The target is a TfoX N-terminal domain-containing protein from Pseudomonadota.

Target sequence: MAFDEGLAERLRDEFRERHDIAEKRMFGGLAFMLHGHMCVGIVDDTLVVRVGAERYEEALRRAHARPMDFTGRPLTGFVMVAPPGFESDADLSRWVSRALRFNASLPPK

Starting antibody Fv: VH: QVQLQESGAGLVKPSETLSLTCGVAGGSMSGQFWSWIRQPPGKGLEWIGEIDDRGSTDYNPSLKSRVTISVDTSKSQFSLKLSSVTAADTAVYYCARLTSFSLFFPTIAYWGQGTLVTVSS VL: DIQMTQSPSILSASVGDRVTITCRASQSVDRLLAWYQQKPGKAPTLVIYDGYNLHSGVPSRFSGTESGTEFTLTISSLQPDDFATYYCQQYLDTPSTFGQGTKLEIK

Predicted complex (target, then binder):
């Protein structure tokens, strides 16, 4: 298990009023699931945000955002954010809001 | 070189519980994900569910009300119970180890040999 | 649930042939698609992951491609060991779902 526990606590705080979030530990990371869909996650110190294809290019233009490309090609709709990009709680909240917006467009599981 | 071996009764009566165990050899279960998949004779594959080494599960919604997957890391085993079986549950059952090439989206890298379970009176 | 539809259901071919098997997803799977080979009486084995990456030990005659929701598995020069049933699987969303299979048999 290799994910920043401090970031995990900050994300738990972002979701403290919700009862539909489930955490799933994955291969050195932690995923926050909403209605059966991956919403946000953590690997090492990096935030992973599912923004979807429609808003993907806009999200990538944000500071400290980069493609998720573990296998050499990006997964369209997924953005990795380095720590400076969510240093403030306001910046973290904005990334979480992007993920929640996309999740709302998905059918529940 | 992980090796997976399914075991359990090959014949189960209708309305009873199908129970299988997967023995894991050649590696630690720590930090790994495990799965059960089934294949009715002459048909395709169906994902039953998965479990991590701490017991957190995710099930196929079509089976969720009848399925329990459990893990016992001290015995290097994980198990499947499927309650209230019918003839439609006759299948070859595979245990499997998942791997992550894309972090949050595990897929099956290693399969057990499979065991046929027949549901019949 | 994401439905995976394979075509053809049965493919007859000869050693040396180039063959292509198709898998179509009912919605985007973001290249989170695997191909498995299954020989009679045996468990499936992983061939391709993430749409086009060869799993360790798989011969280079196997390749995968992706265009939109359509994925292909190609064997460039069919060998006797390649006659088997092939399945695609999406693993973006649970439940993970498989195509119905394509049986590749000797002509």
């Amino acid at each position: 298990m290799a994910f920043d526990e401090g970031l995990a606590e900050r994300l738990r705080d972002e979701f403290r009023e919700r009862h539909d979030i489930a955490e799933k530990r994955m291969f050195g990371g932690l995923a926050f699931m909403l209605h059966g869909h991956m919403c946000v996650g953590i690997v090492d110190d990096t935030l992973v945000v599912r923004v979807g294809a429609e808003r993907y290019e806009e999200a990538l233009r944000r500071a400290h955002a980069r493609p998720m490309d573990f296998t050499g090609r990006p997964l369209t709709g997924f953005v990795m954010v380095a720590p400076p990009g969510f240093e403030s709680d306001a910046d973290l909240s904005r990334w979480v809001s992007r993920a929640l917006r996309f999740n709302a467009s998905l059918p529940p599981k | 070189q992980v090796q997976l071996q399914e075991s359990g009764a090959g014949l189960v009566k209708p309305s009873e519980t199908l129970s299988l165990t997967c023995g894991v050899a050649g590696g630690s279960m720590s930090g790994q994900f495990w799965s059960w998949i089934r294949q009715p004779p002459g048909k395709g594959l169906e994902w039953i569910g998965e479990i991590d080494d701490r017991g957190s599960t995710d099930y196929n919604p079509s089976l969720k009300s009848r399925v329990t997957i459990s893990v016992d890391t001290s015995k290097s085993q994980f198990s499947l119970k499927l309650s209230s079986v019918t003839a439609a549950d006759t299948a070859v059952y595979y245990c499997a180890r998942l791997t992550s090439f894309s972090l949050f989206f595990p897929t099956i890298a290693y399969w057990g040999q499979g065991t046929l379970v027949t549901v019949s009176s | 649930d994401i439905q995976m539809t394979q075509s053809p259901s049965i493919l007859s071919a000869s050693v040396g042939d180039r063959v292509t098997i198709t898998c179509r997803a009912s919605q985007s799977v973001d290249r989170l698609l695997a191909w498995y080979q299954q020989k009679p009486g045996k468990a499936p084995t992983l061939v391709i992951y993430d749409g086009y990456n060869l799993h360790s030990g798989v011969p280079s005659r196997f390749s995968g491609t992706e265009s939109g929701t359509e994925f292909t598995l190609t064997i460039s020069s069919l060998q006797p060991d390649d006659f088997a049933t092939y399945y695609c699987q999406q693993y973006l969303d649970t439940p993970s779902t498989f195509g119905q299979g394509t049986k590749l048999e000797i002509k």

All structures and outcomes described here are model predictions, and none has been measured experimentally.

The first variant combines R54S in the binder's heavy chain (HC) with L32N in its light chain (LC), each chain being numbered sequentially. HC R54 lies against target R25 despite their like charges, and LC L32 rests on target L75. With these changes, the binder is expected to bind far less tightly. No reliable pose emerges, so the starting design remains the baseline. Placing a polar amide against a leucine may be costly, but its effect cannot be separated from that of HC R54S.

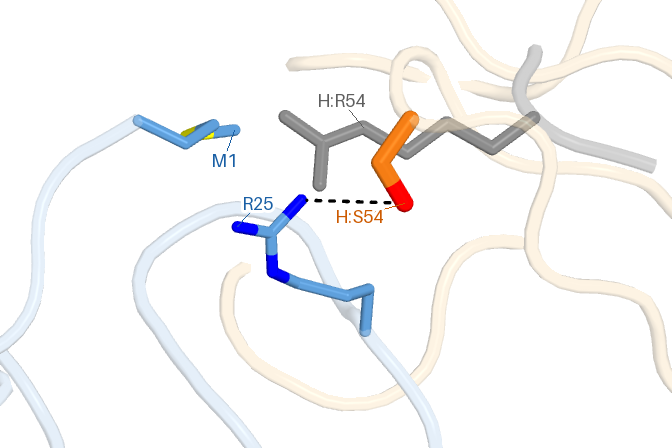
HC R54S near target M1 and R25, with the old side chain in gray, the new one in orange and target residues in blue. Each close-up shows one of several predicted models, with close polar atoms joined by dashes; the text goes by what most predictions agree on, which may be fewer bonds.

The next variant pairs HC L103Y with LC N53I. HC L103 contacts target V43, M68 and F70, while LC N53 only grazes target T71. Predicted affinity is about maintained, and the baseline stands. The tyrosine keeps V43 and F70, gives up M68 and forms a main-chain hydrogen bond with target F27, while the isoleucine settles against T71. These and nearby adjustments appear to balance out.

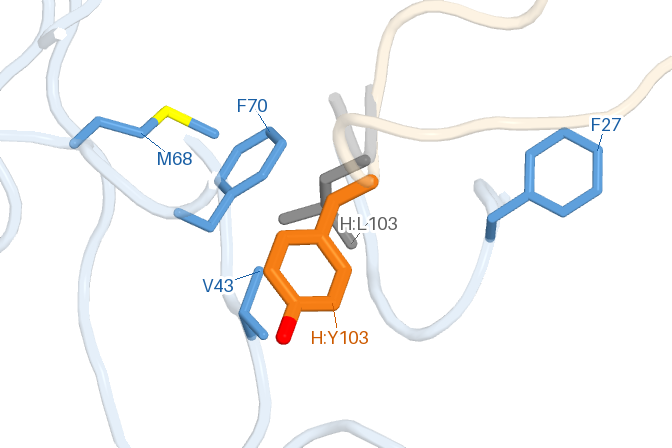
HC L103Y near target F27, V43, M68 and F70.

LC D93F replaces an aspartate that hydrogen-bonds to target H37 and forms a salt bridge with target K109. The change amounts to a downgrade in predicted binding and is set aside. The phenyl ring still lies against both residues but can supply neither polar interaction. That loss probably outweighs gains elsewhere, including salt bridges from HC D52 and D53 to target R25.

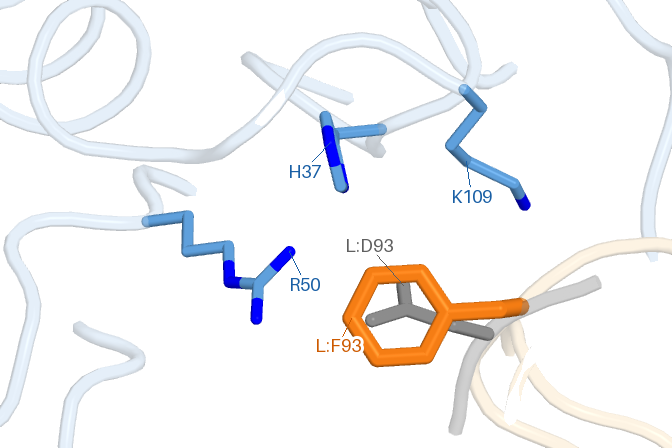
LC D93F among target H37, R50 and K109.

HC L103I exchanges the leucine on target V43, M68 and F70 for its isomer. What follows is an enhancement of predicted binding, and this variant becomes the baseline. Isoleucine retains V43 and F70 but no longer reaches M68, so the contacts alone do not explain the gain. Its branch close to the backbone may help to hold the loop in a suitable shape.

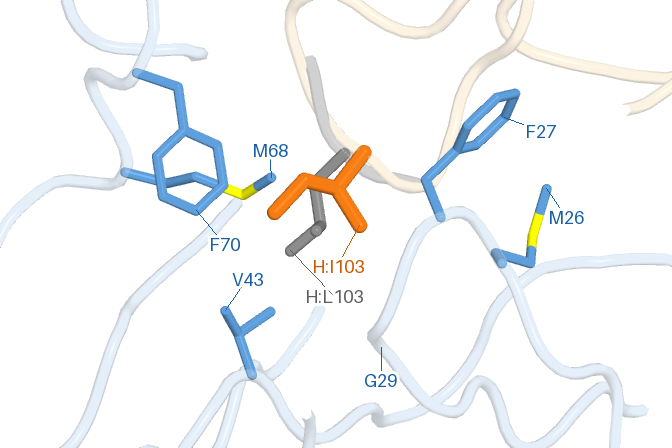
HC L103I with target V43, M68 and F70 nearby.

HC F33H and LC R31Y are then introduced together. In the baseline, HC F33 touches target K24, M26 and F27, while LC R31 rests on target L75 and hydrogen-bonds to the backbone of R73 and P74. The pair is expected to strengthen the complex, and both changes are carried forward. The histidine keeps M26 and F27. The tyrosine preserves the bond to R73 and lies along R73, P74 and L75, and HC F105 and LC D30 also come to touch L75. An uncharged ring may suit this arginine-bearing loop better than another arginine, although either change could account for the gain.

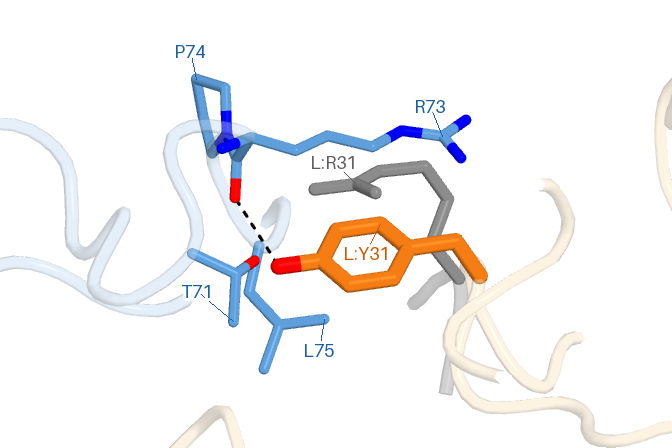
LC R31Y beside target T71, R73, P74 and L75.

LC D30Y alters the neighboring aspartate, which contacts target L75 and hydrogen-bonds to the backbone of target T76. With this change, the binder is expected to bind about as tightly as before, and the baseline is retained. Tyrosine stays on L75 without the hydrogen bond, and HC F104 loses touch with target G29 and L30. The bond to T76 therefore seems dispensable.

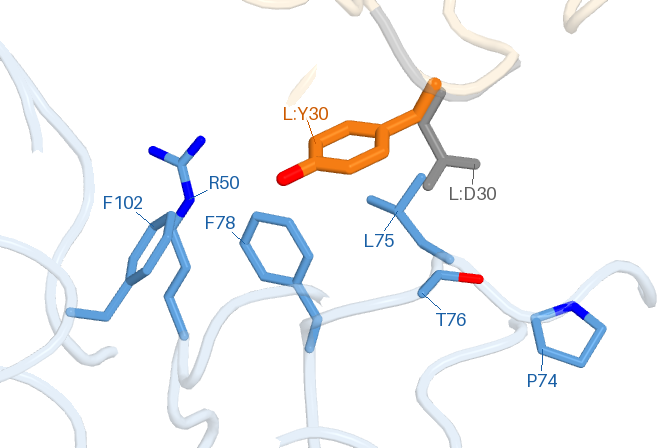
LC D30Y near target P74, L75 and T76.

Another variant joins LC Y31E to LC D93F. The tyrosine covers target R73 through L75, and the aspartate makes polar contacts with target H37 and K109. Predicted affinity worsens greatly, and neither change is kept. The binder cannot be placed with confidence, so its new contacts are unknown. LC D93F was unfavorable alone, and removing the tyrosine ring plausibly weakens a second light-chain attachment.

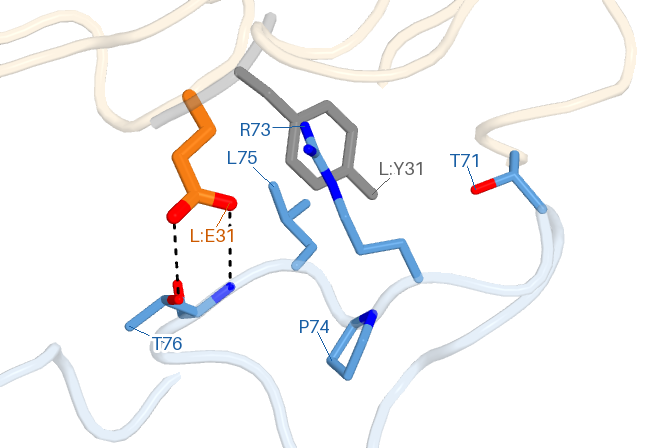
LC Y31E alongside target R73, P74, L75 and T76.

HC S102R puts a long, charged side chain in place of a serine that just brushes target F70 and T71. This is a downgrade in modelled binding, and the serine stays. Arginine makes only glancing contact with T71, while HC F104 trades target V48 for M68 and HC F105 gains target M38. The added bulk may disturb the loop while contributing little itself.

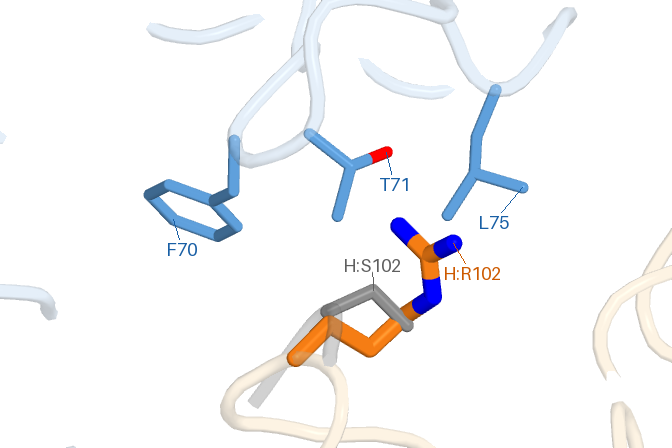
HC S102R near target F70, T71 and L75.

The binder is next changed by HC S100G and LC D30E. The serine sits against target F27, and the aspartate contacts target L75 and the backbone of T76. Predicted binding is enhanced, and the pair enters the baseline. Glycine hardly reaches F27, and glutamate keeps L75 without the bond to T76. These reduced contacts do not account for the improvement. Glycine may ease the loop's backbone geometry, but neither change is tested alone.

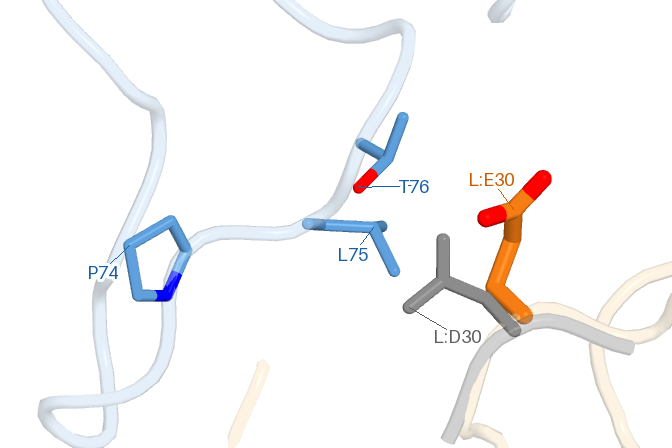
LC D30E beside target P74, L75 and T76.

HC F104S and HC F105Y alter adjacent rings in CDR-H3. HC F104 sits among target M26, G29, L30, A31, M38, V43, V48 and F70, and HC F105 meets target L75 and F78. Together the changes are expected to weaken the complex severely, and the baseline is unchanged. No dependable pose is obtained. A likely cause is that a small, polar serine cannot fill the hydrophobic site on the target's strands, though the added tyrosine hydroxyl may contribute.

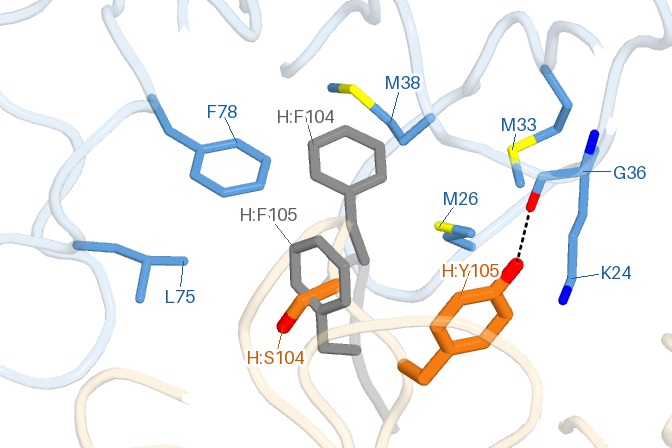
HC F104S and HC F105Y with target M26, M38, L75 and F78.

HC S102W and LC D50T both concern marginal contacts, as the serine skims target F70 and T71 and the aspartate skims T71 and R73. With this pair, the binder is expected to bind much less tightly, and the variant is dropped. Tryptophan spreads across target M68, F70, T71 and L75, while threonine has no lasting contact with the target. The richer packing does not explain the result. Strain from the large ring and the loss of a negative charge near R73 are both possible causes.

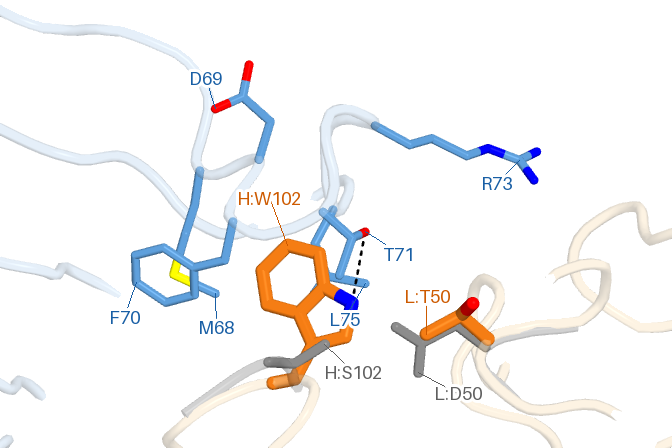
HC S102W and LC D50T near target M68, F70, T71, R73 and L75.

HC I103G is then combined with LC Y31E, replacing the isoleucine on target V43 and F70 and the tyrosine along target R73 through L75. Computed affinity worsens, so the baseline holds. Both new residues make only faint contact. HC F104 also loses target V48 and F70, though it gains M68 and a backbone bond to F27, and LC E30 leaves target L75. Reduced nonpolar packing at one or both sites is the probable cause.

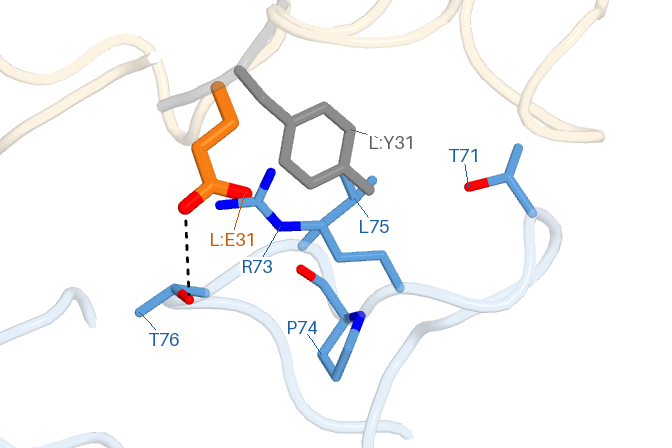
LC Y31E with target T71, R73, P74 and L75.

HC F104S is next examined alone, at the ring surrounded by target M26, A31, M38, V48 and their neighbors. It represents a large downgrade in predicted binding and is not adopted. Once more, no trustworthy pose is found. Since this change suffices without HC F105Y, the phenylalanine very likely anchors the interface by burying hydrophobic surface.

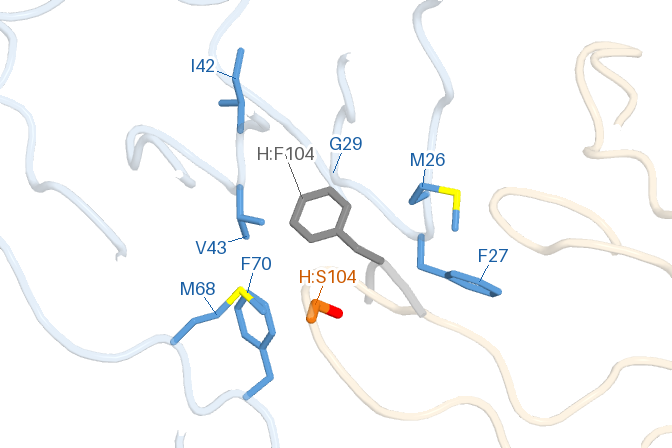
HC F104S, overlaid on the baseline pose, with target M26, G29, V43 and F70.

A further variant carries HC G100P and HC F105Y. The glycine lies at the edge of target F27, and the phenylalanine rests on target L75 and F78. The predicted consequence is impaired binding, and both are left as they were. Proline presses against F27, and tyrosine keeps the old contacts while adding target M38. The cost may lie in a constrained backbone or in a hydroxyl among nonpolar groups, which this variant cannot distinguish.

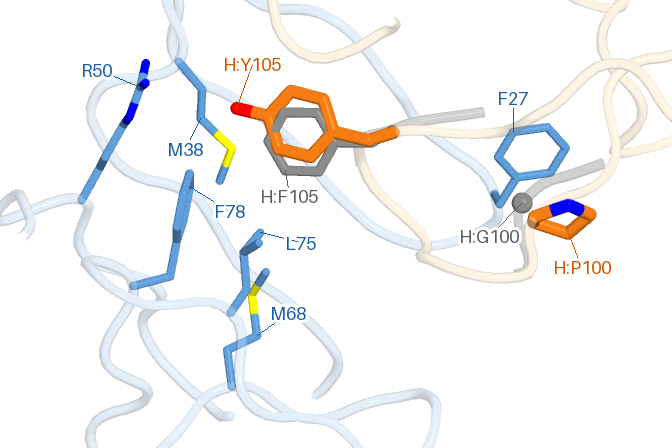
HC F105Y and HC G100P among target F27, M38, L75 and F78.

HC A109G and LC P95H alter residues that have no consistent contact with the target. They are expected to strengthen the complex, and both join the baseline. The glycine remains out of contact, and the histidine only grazes target K109. Nearby, however, the backbone of LC L92 gains a hydrogen bond to K109. LC D93 loses its salt bridge to that lysine, but settles against target H37 and bonds to the backbone of target M38. The benefit is probably indirect, through altered loop shape, and cannot be assigned to either change.

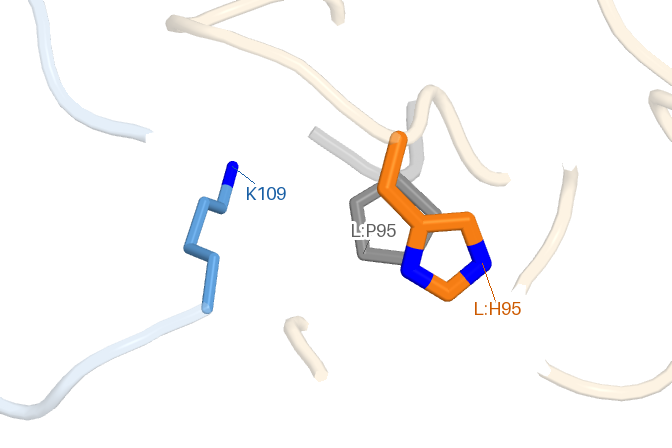
LC P95H next to target K109.

HC I103W enlarges the residue resting on target V43 and F70. With tryptophan here, the binder is expected to bind less tightly, and isoleucine is retained. The indole keeps both contacts and reaches target G28, but HC F104 exchanges target F70 for M68, and HC H33 loses a hydrogen bond to the backbone of target R25. The large ring seems to fit at its neighbors' expense.

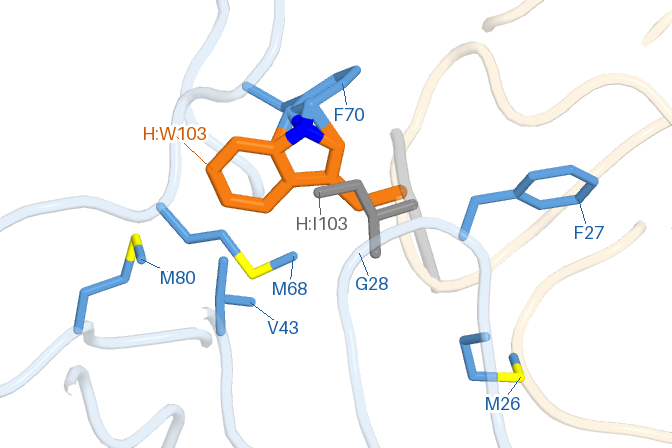
HC I103W near target G28, V43, M68 and F70.

The best design overall carries HC F33H, S100G, L103I and A109G together with LC D30E, R31Y and P95H. It is predicted to bind far better than the starting design, and its interface is modelled with confidence.

Final sequence: VH: QVQLQESGAGLVKPSETLSLTCGVAGGSMSGQHWSWIRQPPGKGLEWIGEIDDRGSTDYNPSLKSRVTISVDTSKSQFSLKLSSVTAADTAVYYCARLTGFSIFFPTIGYWGQGTLVTVSS VL: DIQMTQSPSILSASVGDRVTITCRASQSVEYLLAWYQQKPGKAPTLVIYDGYNLHSGVPSRFSGTESGTEFTLTISSLQPDDFATYYCQQYLDTHSTFGQGTKLEIK

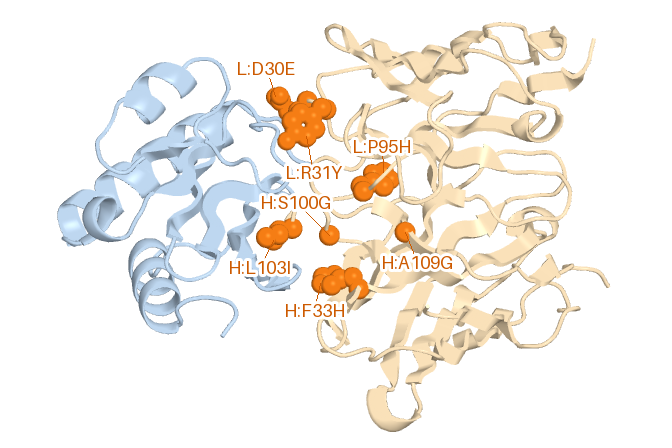
The final complex, with the target in pale blue, the binder in pale orange and side chains that differ from the start as orange spheres.

Against this target, the predictions favor a hydrophobic CDR-H3 centered on HC F104, whose ring covers the nonpolar strand surface around target M26, A31, M38, V43 and V48. Beside it, isoleucine at HC 103 suits target V43 and F70 better than leucine or tryptophan, and HC F105 extends the packing to target L75 and F78. The favored designs keep small residues at HC 100 and 102 and place HC H33 on target M26 and F27, although much of this evidence comes from paired changes.

On the light chain, the predictions favor tyrosine at LC 31 along target R73 to L75, again on paired evidence, whereas LC 30 is tolerant. LC 93 is better acidic than aromatic, and in the final model its aspartate bonds to target H37 and forms a salt bridge with target R50. Salt bridges from HC E50 and D58 to target K24 are present at both start and finish but are untested. The changes to avoid are those that remove the HC F104 ring, add bulk at HC 102, put tryptophan at HC 103 or sacrifice the polar bonds of LC D93, even when they bring additional contacts.